A nanobody on the helix and strand surface of a stress-response A/B barrel protein

Some protein surfaces ask a binder to do two things at once. The site considered here lies on a stress-response A/B barrel domain-containing protein from Phaseoleae, a group of legumes; the sequence shown may be one domain of it. Helical residues supply glutamates, an aspartate and a histidine, while leucines and valines from helix and strand form greasy patches close by. A binder must answer the negative charge and also cover the hydrophobic surface, without burying a charge where it has no partner. The binder is a nanobody, a single antibody domain that reaches its target through three loops, CDR1, CDR2 and CDR3. Both the structures and the effect of every mutation come from a structure prediction model, judged by how well it scores the interface; nothing here has been measured.

Target sequence: MAEAKREVRLIVLAKFKEEATPEKIEEAITEYAKLVDVIPAMNSFHWGKDDSAKVNLHLHEGYTHIFESTFDNIEGVQEYEDHPDHAVFEKLLLSCTEKLLVITYQPTIVNLQK
Starting nanobody sequence: QVQLQESGGGLVQAGGSLRLSCAASGSIFSISTIGWYRQAPGKEREFVAAIDPFGNTDYADSVKGRFTISRDNAKNTVYLQMNSLKPEDTAVYYCAVSSVLRPTRQYWGQGTQVTVSS

Backbone model:
Amino acid sequence: MAEAKREVRLIVLAKFKEEATPEKIEEAITEYAKLVDVIPAMNSFHWGKDDSAKVNLHLHEGYTHIFESTFDNIEGVQEYEDHPDHAVFEKLLLSCTEKLLVITYQPTIVNLQK
Amino acid sequence: QVQLQESGGGLVQAGGSLRLSCAASGSIFSISTIGWYRQAPGKEREFVAAIDPFGNTDYADSVKGRFTISRDNAKNTVYLQMNSLKPEDTAVYYCAVSSVLRPTRQYWGQGTQVTVSS
């Protein structure tokens, strides 16, 4: 089974600064979400909070928020990275986060039984 | 467009010190990770040190305790203080800039020669 191009996923883990207000955090998330509507290469966006943090906080390096975006290929990621609206968002996110981890990967399809 | 200019290289006796500077033009410097890499003739380019936008530093084992990386975001400049230099530190040193939120982009300087005489 062959694919001409493989989807690229971008994962962002964030720990917001202690002094960041809930309003500032909501602003950052909102501006991130809007990028899917203005950057053609960005195919999807979703996010969530780490629901296990109250039980196993010390196991998560302090990250609290997870963001995921998808792209058709690496060139799409580069278009997203170069987009003017990404630059505005980038400064906003860095202004209110203490720690970020960013990973890109191409999912491997696992077919255990056909 | 980001452009990088290294300076501070030169010839120094073993045991001596040099301070390299990397000045960048461009709007993303203060939000970028800046690193130093080096390449000796006939060898692969190797990592030396890096500093991220949050001030966290990382060093190759071969330079730990001898080299210190620092940044001045107001001047768009990163410094590499190199102490206790050895002949094996002889290489062309390159500054590289990347952003944590732009994982597929990296910008390189032209390089500056460091020569450590025995």

Numbering runs sequentially along each chain, so it differs from standard antibody schemes. The starting nanobody is the first template. A design predicted to bind better becomes the new template, with all its mutations; otherwise the template stands. In the starting model, Ile31 of CDR1 and Phe54 of CDR2 cover the target's Leu94 and its neighbors, while CDR3, from Ser99 to Arg105, runs along the helix and the strand.

The first design has valine in place of Ile31 and arginine in place of Ser99. It is predicted to strengthen binding, and both mutations are carried forward. In CDR1, Val31 keeps the target's Glu90 and Leu94 but loses Lys91. In CDR3, Ser99 hydrogen-bonds to the target's Glu90, and Arg99 forms a salt bridge there instead. The binder's Arg102 gives up its own salt bridge to Glu90 and bonds to the backbone of the target's Glu81. Pairing opposite charges at position 99 probably helps, though the two mutations are not separated.

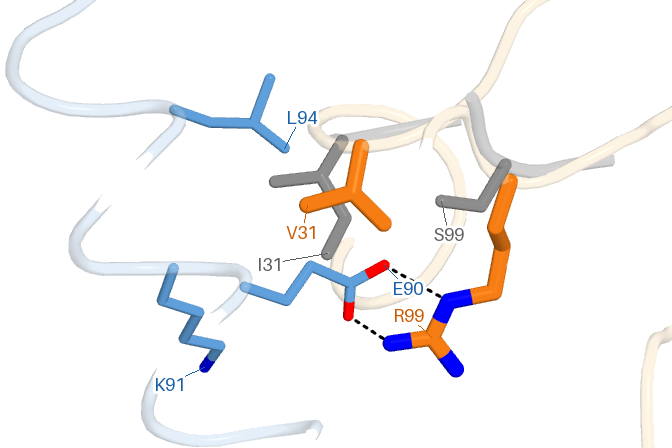
Valine in place of Ile31 and arginine in place of Ser99, with old side chains gray, new ones orange, and the target's Glu90, Lys91 and Leu94 blue. Here and below, any dashes link polar atoms that lie close in one sampled model; only those that persist from model to model count as bonds in the text.

Histidine in place of Arg105 is predicted to weaken binding. Near the end of CDR3, the template's Arg105 rests against the target's Gln78 and forms a salt bridge with Asp82. The model does not place the histidine variant reliably, so its contacts cannot be read. Histidine is shorter and mostly uncharged at neutral pH, which likely makes it a poorer partner for an aspartate.

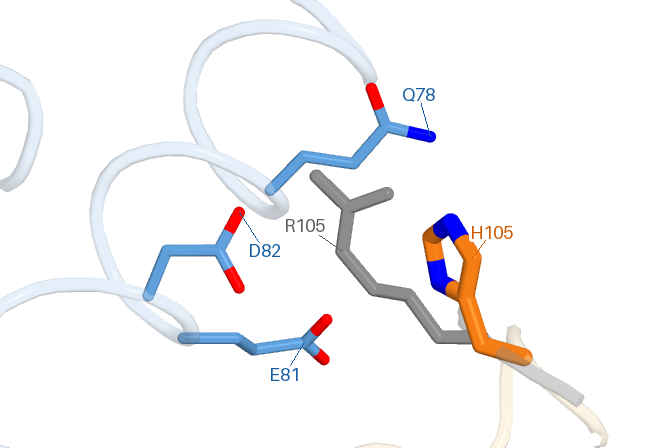
Histidine in place of Arg105, near the target's Gln78, Glu81 and Asp82.

With threonine in place of Val31, the design is predicted to strengthen binding, and Thr31 enters the template. The new side chain touches the same target residues as the old, Glu90 and Leu94. The differences appear in CDR3, where the binder's Arg102 now reaches the target's His86 and regains a salt bridge with Glu90. Valine and threonine are nearly the same size, and the contacts at position 31 do not explain the gain.

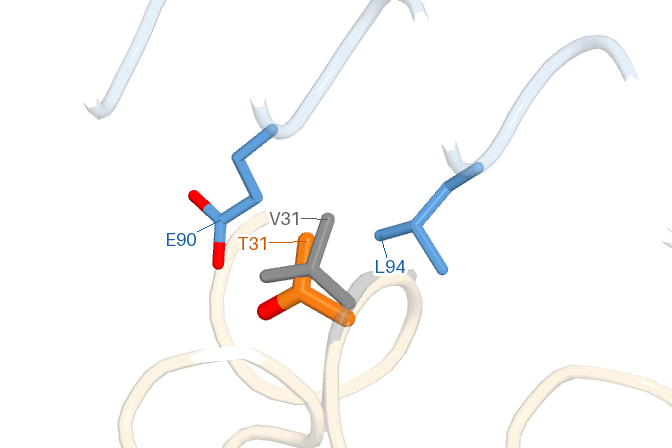
Threonine in place of Val31, beside the target's Glu90 and Leu94.

The next design combines leucine in place of Phe54 with arginine in place of Leu101, and is predicted to weaken binding greatly. In the template, Phe54 lies over the target's Leu94, Thr97, Glu98, Lys99 and Leu100. Leu101, in the middle of CDR3, sits against Glu90, Leu93 and Leu100, and its backbone hydrogen-bonds to His86. Neither replacement has a dependable placement. Putting a charge among the target's leucines is a plausible cost, but the pair cannot be untangled.

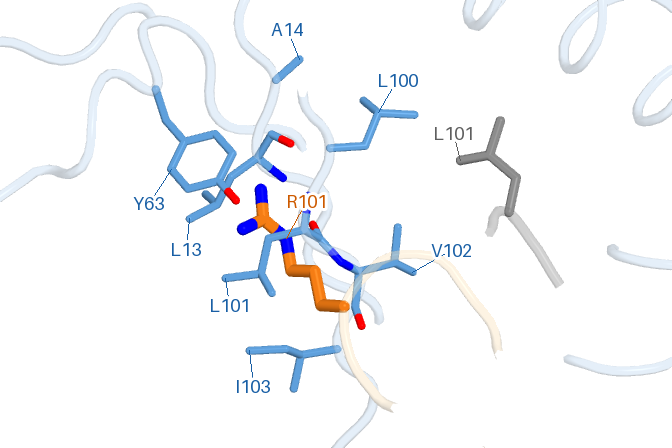
Arginine in place of Leu101, laid onto the earlier design's pose, with the target's Leu13, Ala14, Tyr63, Leu100, Leu101, Val102 and Ile103.

Serine in place of Arg99, arginine in place of Pro103 and serine in place of Thr104 together are predicted to weaken binding by a large margin. The template's Arg99 holds its salt bridge to the target's Glu90, and Pro103 lies on Val102. Thr104 touches Ile74, Val77, Gln78 and Glu81, bonding to Glu81 through both backbone and side chain. The variant's contacts are not resolved. Removing the positive charge opposite Glu90 may contribute, but three changes share the result.

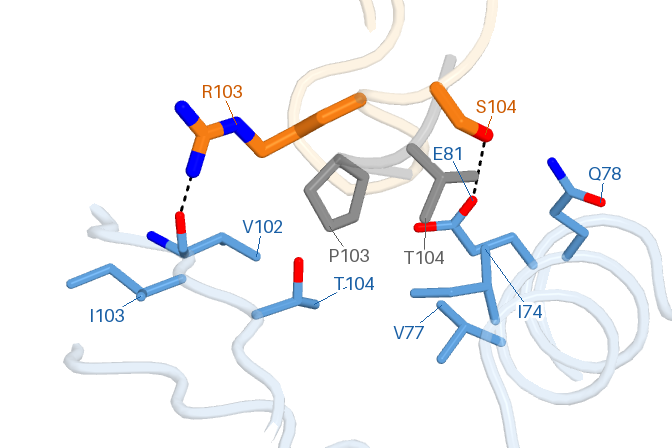
Arginine in place of Pro103 and serine in place of Thr104, near the target's Ile74, Val77, Gln78, Glu81, Val102, Ile103 and Thr104.

Isoleucine in place of Thr31, leucine in place of Phe54 and isoleucine in place of Arg102 form a design that is predicted to weaken binding greatly. These positions span all three loops. Thr31 meets the target's Glu90 and Leu94, Phe54 covers the patch around Leu94 and Leu100, and Arg102 bonds to the backbone of Glu81 while pairing with Glu90. The model gives no reliable arrangement for the replacements. Leucine is smaller than phenylalanine and lacks its flat aromatic ring, so poorer cover in CDR2 is one possible cause among three.

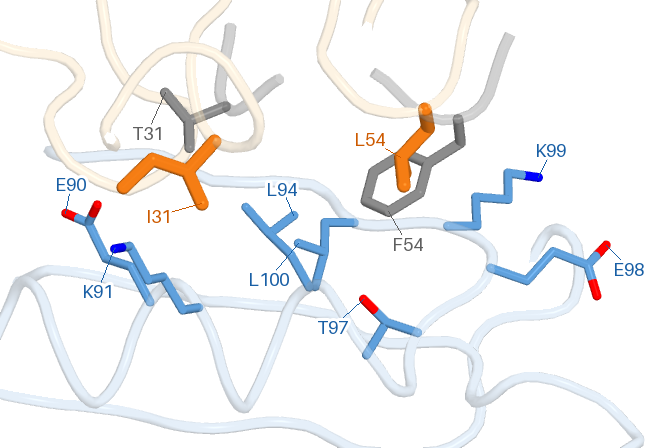
Isoleucine in place of Thr31 and leucine in place of Phe54, around the target's Glu90, Lys91, Leu94, Thr97, Glu98, Lys99 and Leu100.

Phenylalanine in place of Val100, made alone, is predicted to weaken binding greatly. Val100 is a small CDR3 side chain resting on the target's Leu100. Where the phenylalanine would settle is uncertain in the model. Since it is also hydrophobic, its greater size is the likelier problem.

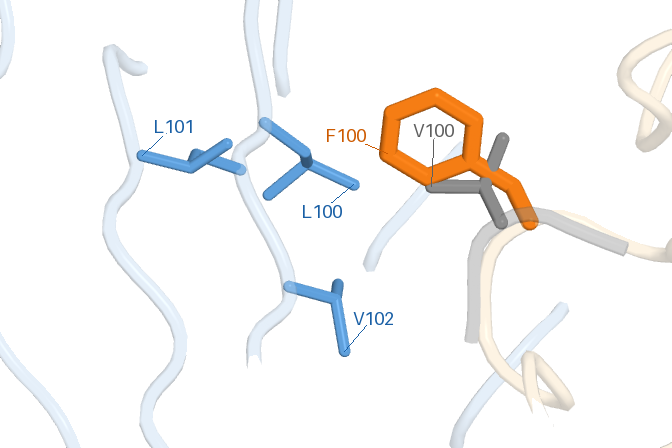
Phenylalanine in place of Val100, near the target's Leu100, Leu101 and Val102.

Aspartate in place of Asn56 is predicted to leave binding about unchanged, so the template keeps its asparagine. In CDR2, Asn56 makes only a light contact with the target's Glu98, and Asp56 makes no lasting one. Elsewhere, the binder's Leu101 gains the target's Leu94, while Phe54 loses Thr97. The position is probably too peripheral for the added negative charge to matter much.

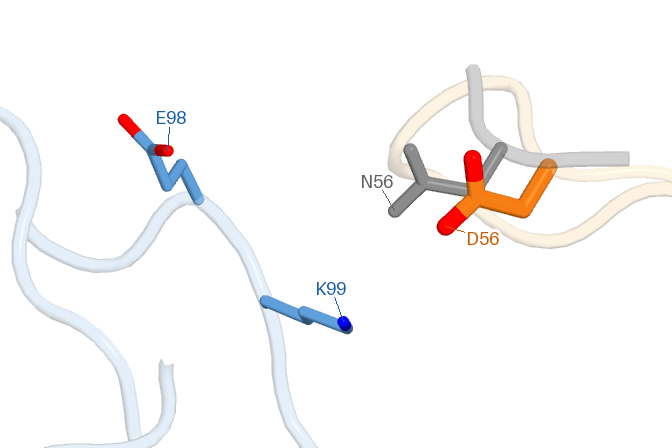
Aspartate in place of Asn56, close to the target's Glu98 and Lys99.

Tryptophan in place of Ser30, arginine in place of Asn56 and tyrosine in place of Leu101 are tried together, and the design is predicted to weaken binding by a large margin. Ser30 and Asn56 only graze the target, at Leu94 and Glu98. Leu101 is far more engaged, with the target's Glu90, Leu93 and Leu100 around it and a backbone bond to His86. None of the new side chains can be located with assurance. Tyrosine is bulkier than leucine and carries a polar hydroxyl, so it may fit this pocket of contacts poorly, though the other two mutations could also contribute.

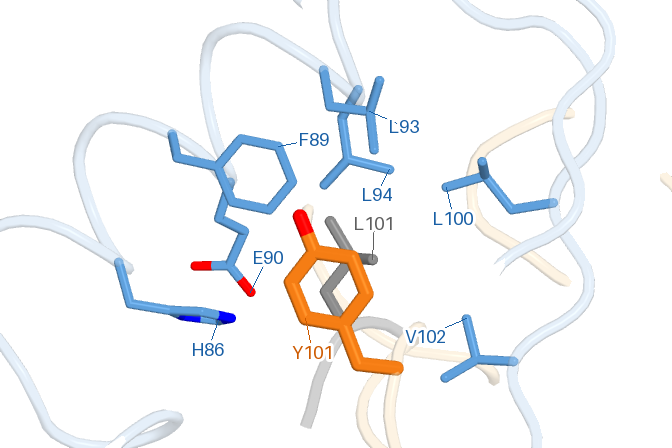
Tyrosine in place of Leu101, laid onto the earlier design's pose, with the target's His86, Phe89, Glu90, Leu93, Leu94, Leu100 and Val102.

Leucine in place of Pro103 with serine in place of Thr104 is predicted to weaken binding greatly. Here Arg99 stays, so its loss cannot be the cause. The template's Pro103 contacts the target's Val102, and Thr104 contacts Glu81 and the helix around it. The variant's own contacts remain unclear. Leucine keeps the hydrophobic character of proline but is larger, which may disturb a close fit; the share due to serine is unknown.

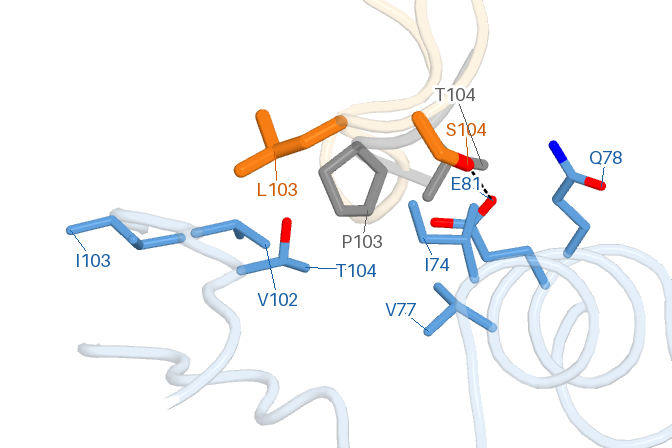
Leucine in place of Pro103 and serine in place of Thr104, with the target's Ile74, Val77, Gln78, Glu81, Val102, Ile103 and Thr104.

Asparagine in place of Val100, again a single mutation, is predicted to weaken binding greatly. The valine it replaces meets the target's Leu100, a hydrophobic partner. The model offers no trustworthy position for the asparagine. Its polar amide is likely a poor match for that leucine.

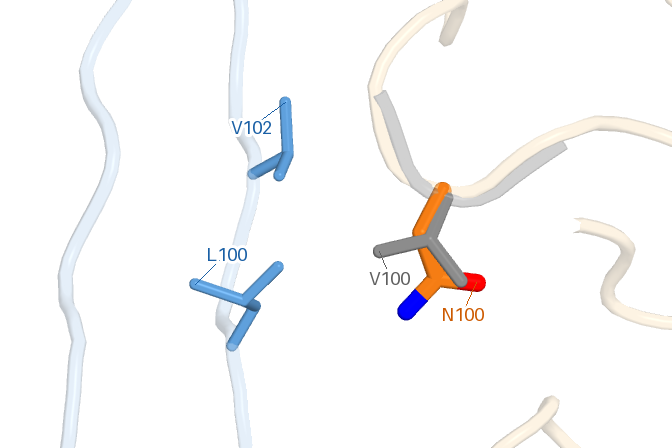
Asparagine in place of Val100, facing the target's Leu100 and Val102.

Valine in place of Thr31 and alanine in place of Arg102 make a design that is predicted to strengthen binding, and both mutations join the template. Val31 touches the target's Glu90 and Leu94 as threonine does, and adds Lys91. Ala102 keeps contact with Glu81 but loses the arginine's contact with His86, its bond to the Glu81 backbone and its salt bridge with Glu90. The binder's Arg99 keeps its own salt bridge to Glu90 and now bonds to the backbone of Glu81. Removing one of two nearby positive charges may ease repulsion between them, but the gain belongs to the pair of mutations.

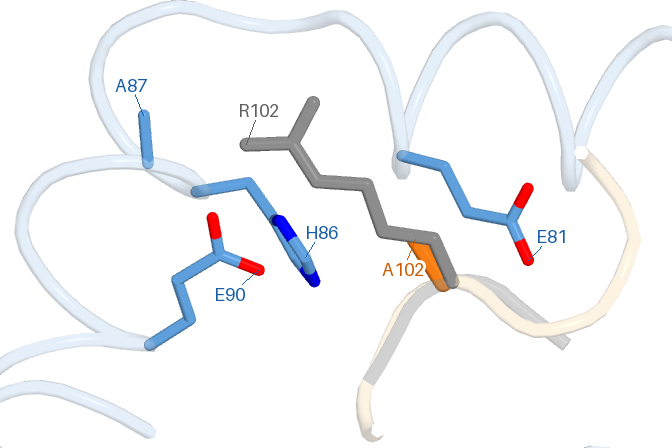
Alanine in place of Arg102, near the target's Glu81, His86, Ala87 and Glu90.

Tyrosine in place of Pro103 alone is predicted to weaken binding greatly. Proline's contact with the target's Val102 disappears, and tyrosine finds no stable contact of its own. The damage spreads along CDR3: Val100 loses the target's Leu100, and Leu101 loses Val12 and its backbone bond to His86. Thr104 gains Val77 in return. Tyrosine's much greater bulk probably pushes the loop out of its fit.

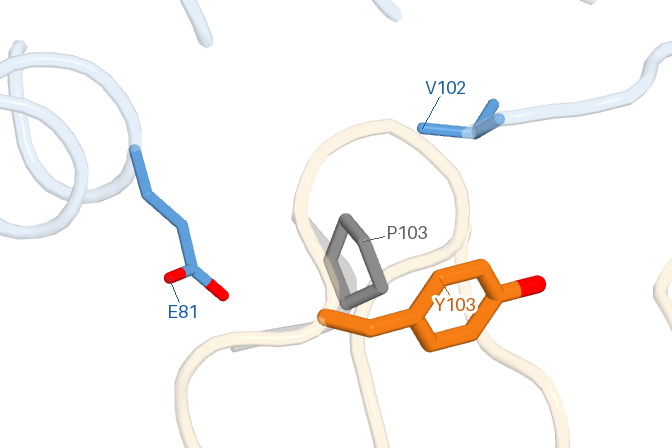
Tyrosine in place of Pro103, beside the target's Glu81 and Val102.

Valine in place of Phe54 and tryptophan in place of Leu101 are predicted, as a pair, to weaken binding by a large margin. The template's Phe54 spreads over the target's Leu94, Glu98, Lys99 and Leu100, and Leu101 is surrounded by Val12, Glu90, Leu93 and Leu100. No firm contacts can be assigned to either new residue. The swap shrinks one side chain and enlarges the other, so a mismatch in size is likely, at one position or both.

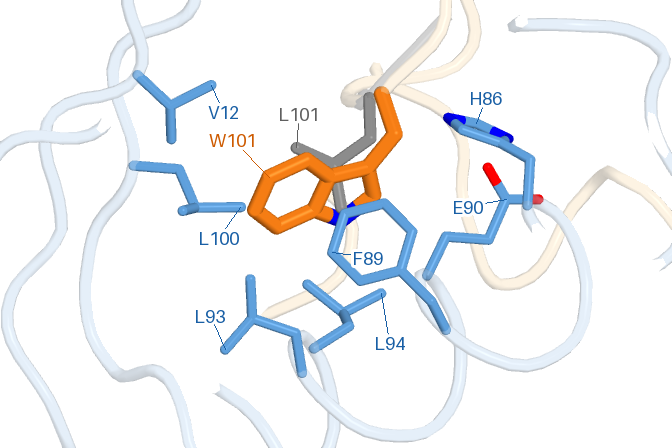
Tryptophan in place of Leu101, among the target's Val12, His86, Phe89, Glu90, Leu93, Leu94 and Leu100.

Serine in place of Arg99, now on its own, is predicted to weaken binding greatly. Arg99 forms a salt bridge with the target's Glu90 and hydrogen bonds to His86 and the Glu81 backbone. Ser99 retains only a hydrogen bond to Glu90. The short, neutral side chain likely cannot replace the reach and charge of arginine.

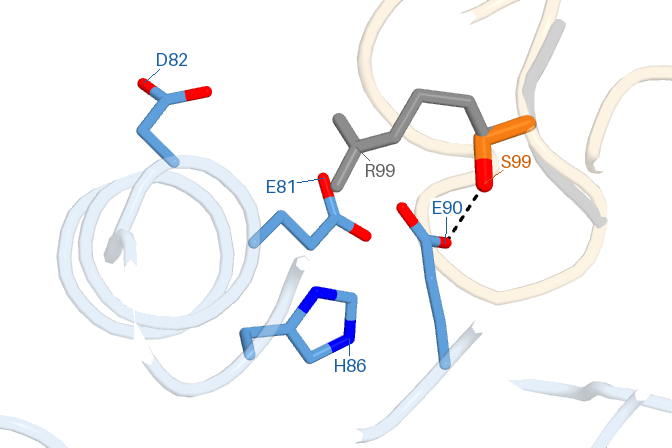
Serine in place of Arg99, near the target's Glu81, Asp82, His86 and Glu90.

Isoleucine in place of Leu101 and arginine in place of Thr104 are predicted to weaken binding greatly. Ile101 keeps the backbone bond to the target's His86 and contacts with Glu90 and Leu93, but exchanges Val12 and Leu100 for His86, Phe89 and Val102. Arg104 keeps its backbone bond to Glu81, while its side chain bonds to the target's Thr104 rather than to Glu81. Arginine is much larger than threonine and may fit less neatly, but isoleucine's part is not isolated.

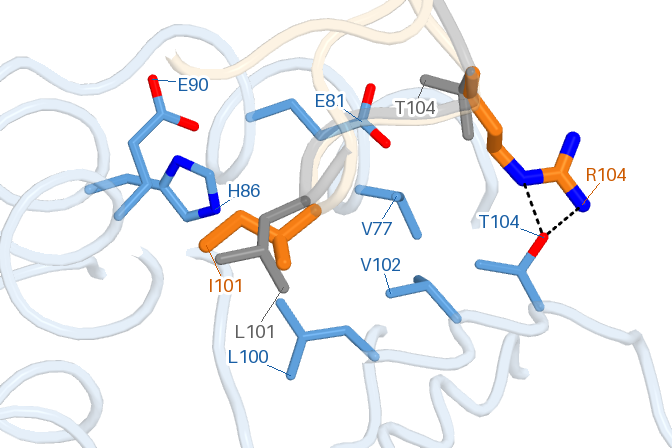
Isoleucine in place of Leu101 and arginine in place of Thr104, with the target's Val77, Glu81, His86, Glu90, Leu100, Val102 and Thr104.

Tryptophan in place of Phe54, glutamine in place of Ser98 and valine in place of Gln106 give a design that is predicted to strengthen binding, and all three mutations are carried forward. Trp54 stays on the target's Leu94, Glu98 and Leu100, exchanges Lys99 for Thr97, and adds a side-chain hydrogen bond to the Thr97 backbone. The binder's Leu101 also gains Leu94. Positions 98 and 106 have no lasting target contact before or after. The larger aromatic ring with its polar NH is thus the likeliest source of the gain, though this design does not prove it.

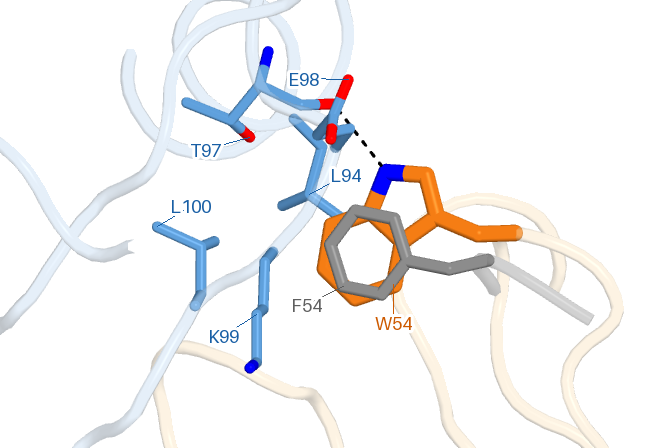
Tryptophan in place of Phe54, over the target's Leu94, Thr97, Glu98, Lys99 and Leu100.

Valine in place of Leu101, arginine in place of Pro103 and lysine in place of Arg105 are predicted together to weaken binding greatly. Val101 retains the target's Glu90 and gains His86, but loses Val12, Leu93, Leu94, Leu100 and the backbone bond to His86. Arg103 still touches Val102, and Lys105 preserves the salt bridge with Asp82 but not the contact with Gln78. Valine's smaller side chain probably covers less of the hydrophobic patch, although all three changes share the outcome.

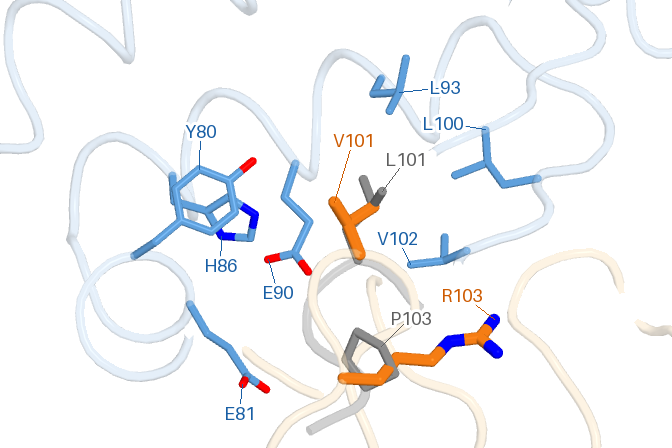
Valine in place of Leu101 and arginine in place of Pro103, near the target's Tyr80, Glu81, His86, Glu90, Leu93, Leu100 and Val102.

Serine in place of Trp54 and valine in place of Arg99 are predicted to weaken binding greatly. Ser54 bonds to the backbone of the target's Glu98 but loses the broad contact tryptophan makes. Val99 merely grazes Glu90, and the salt bridge is gone. Nearby, Val31 loses Lys91, while Pro53 and Leu101 lose Leu94. One small side chain and one uncharged one likely leave both the greasy patch and the glutamate poorly served, in shares that cannot be divided.

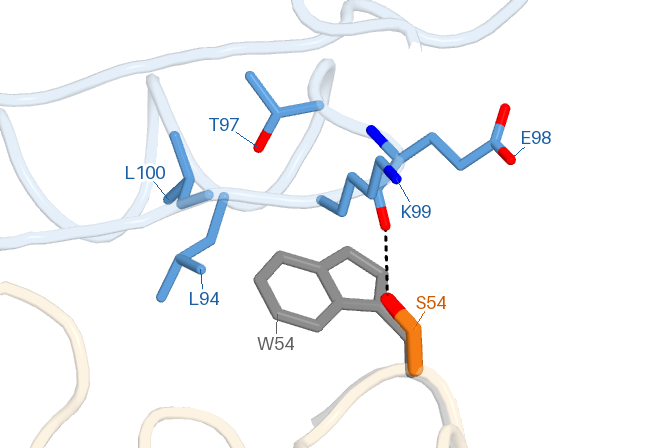
Serine in place of Trp54, near the target's Leu94, Thr97, Glu98, Lys99 and Leu100.

The best design overall is therefore the template carrying Val31, Trp54, Gln98, Arg99, Ala102 and Val106, and its predicted binding is far stronger than that of the starting nanobody.

Best nanobody sequence: QVQLQESGGGLVQAGGSLRLSCAASGSIFSVSTIGWYRQAPGKEREFVAAIDPWGNTDYADSVKGRFTISRDNAKNTVYLQMNSLKPEDTAVYYCAVQRVLAPTRVYWGQGTQVTVSS

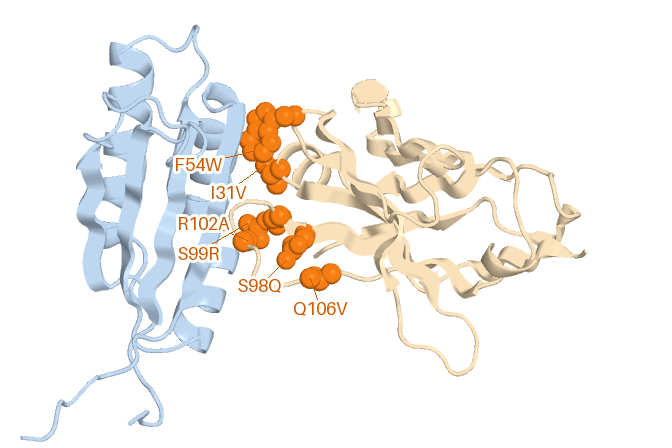
The whole complex, with the target pale blue, the nanobody pale orange, and the side chains that differ from the starting nanobody shown as orange spheres.

The predictions favor a binder that meets this target with a broad aromatic residue in CDR2, a positive charge early in CDR3, and a closely fitted hydrophobic stretch beside it. At position 54, tryptophan and phenylalanine appear in the favored designs, whereas leucine, valine and serine appear only in weakened ones, always with other mutations. At position 99, arginine suits the target's Glu90, and the single change to serine makes that case clearly. At position 105, arginine is preferred to histidine opposite Asp82; lysine keeps the charge pairing but was tried only in company.

Position 100 wants a small hydrophobic side chain, since both a large aromatic and a polar one fail there alone. Position 103 favors proline: tyrosine fails alone, and leucine and arginine fail in combination. Leucine at 101 and threonine at 104 are the safest choices, but no replacement at either was tested singly. Position 31 accepts valine or threonine against Glu90 and Leu94, and the better of the two may depend on its surroundings. Position 102 does not need arginine once Arg99 is present, and alanine serves in the best design. What to avoid, on these predictions, is bulk at 100 or 103, loss of charge at 99, and a small side chain in place of the aromatic at 54.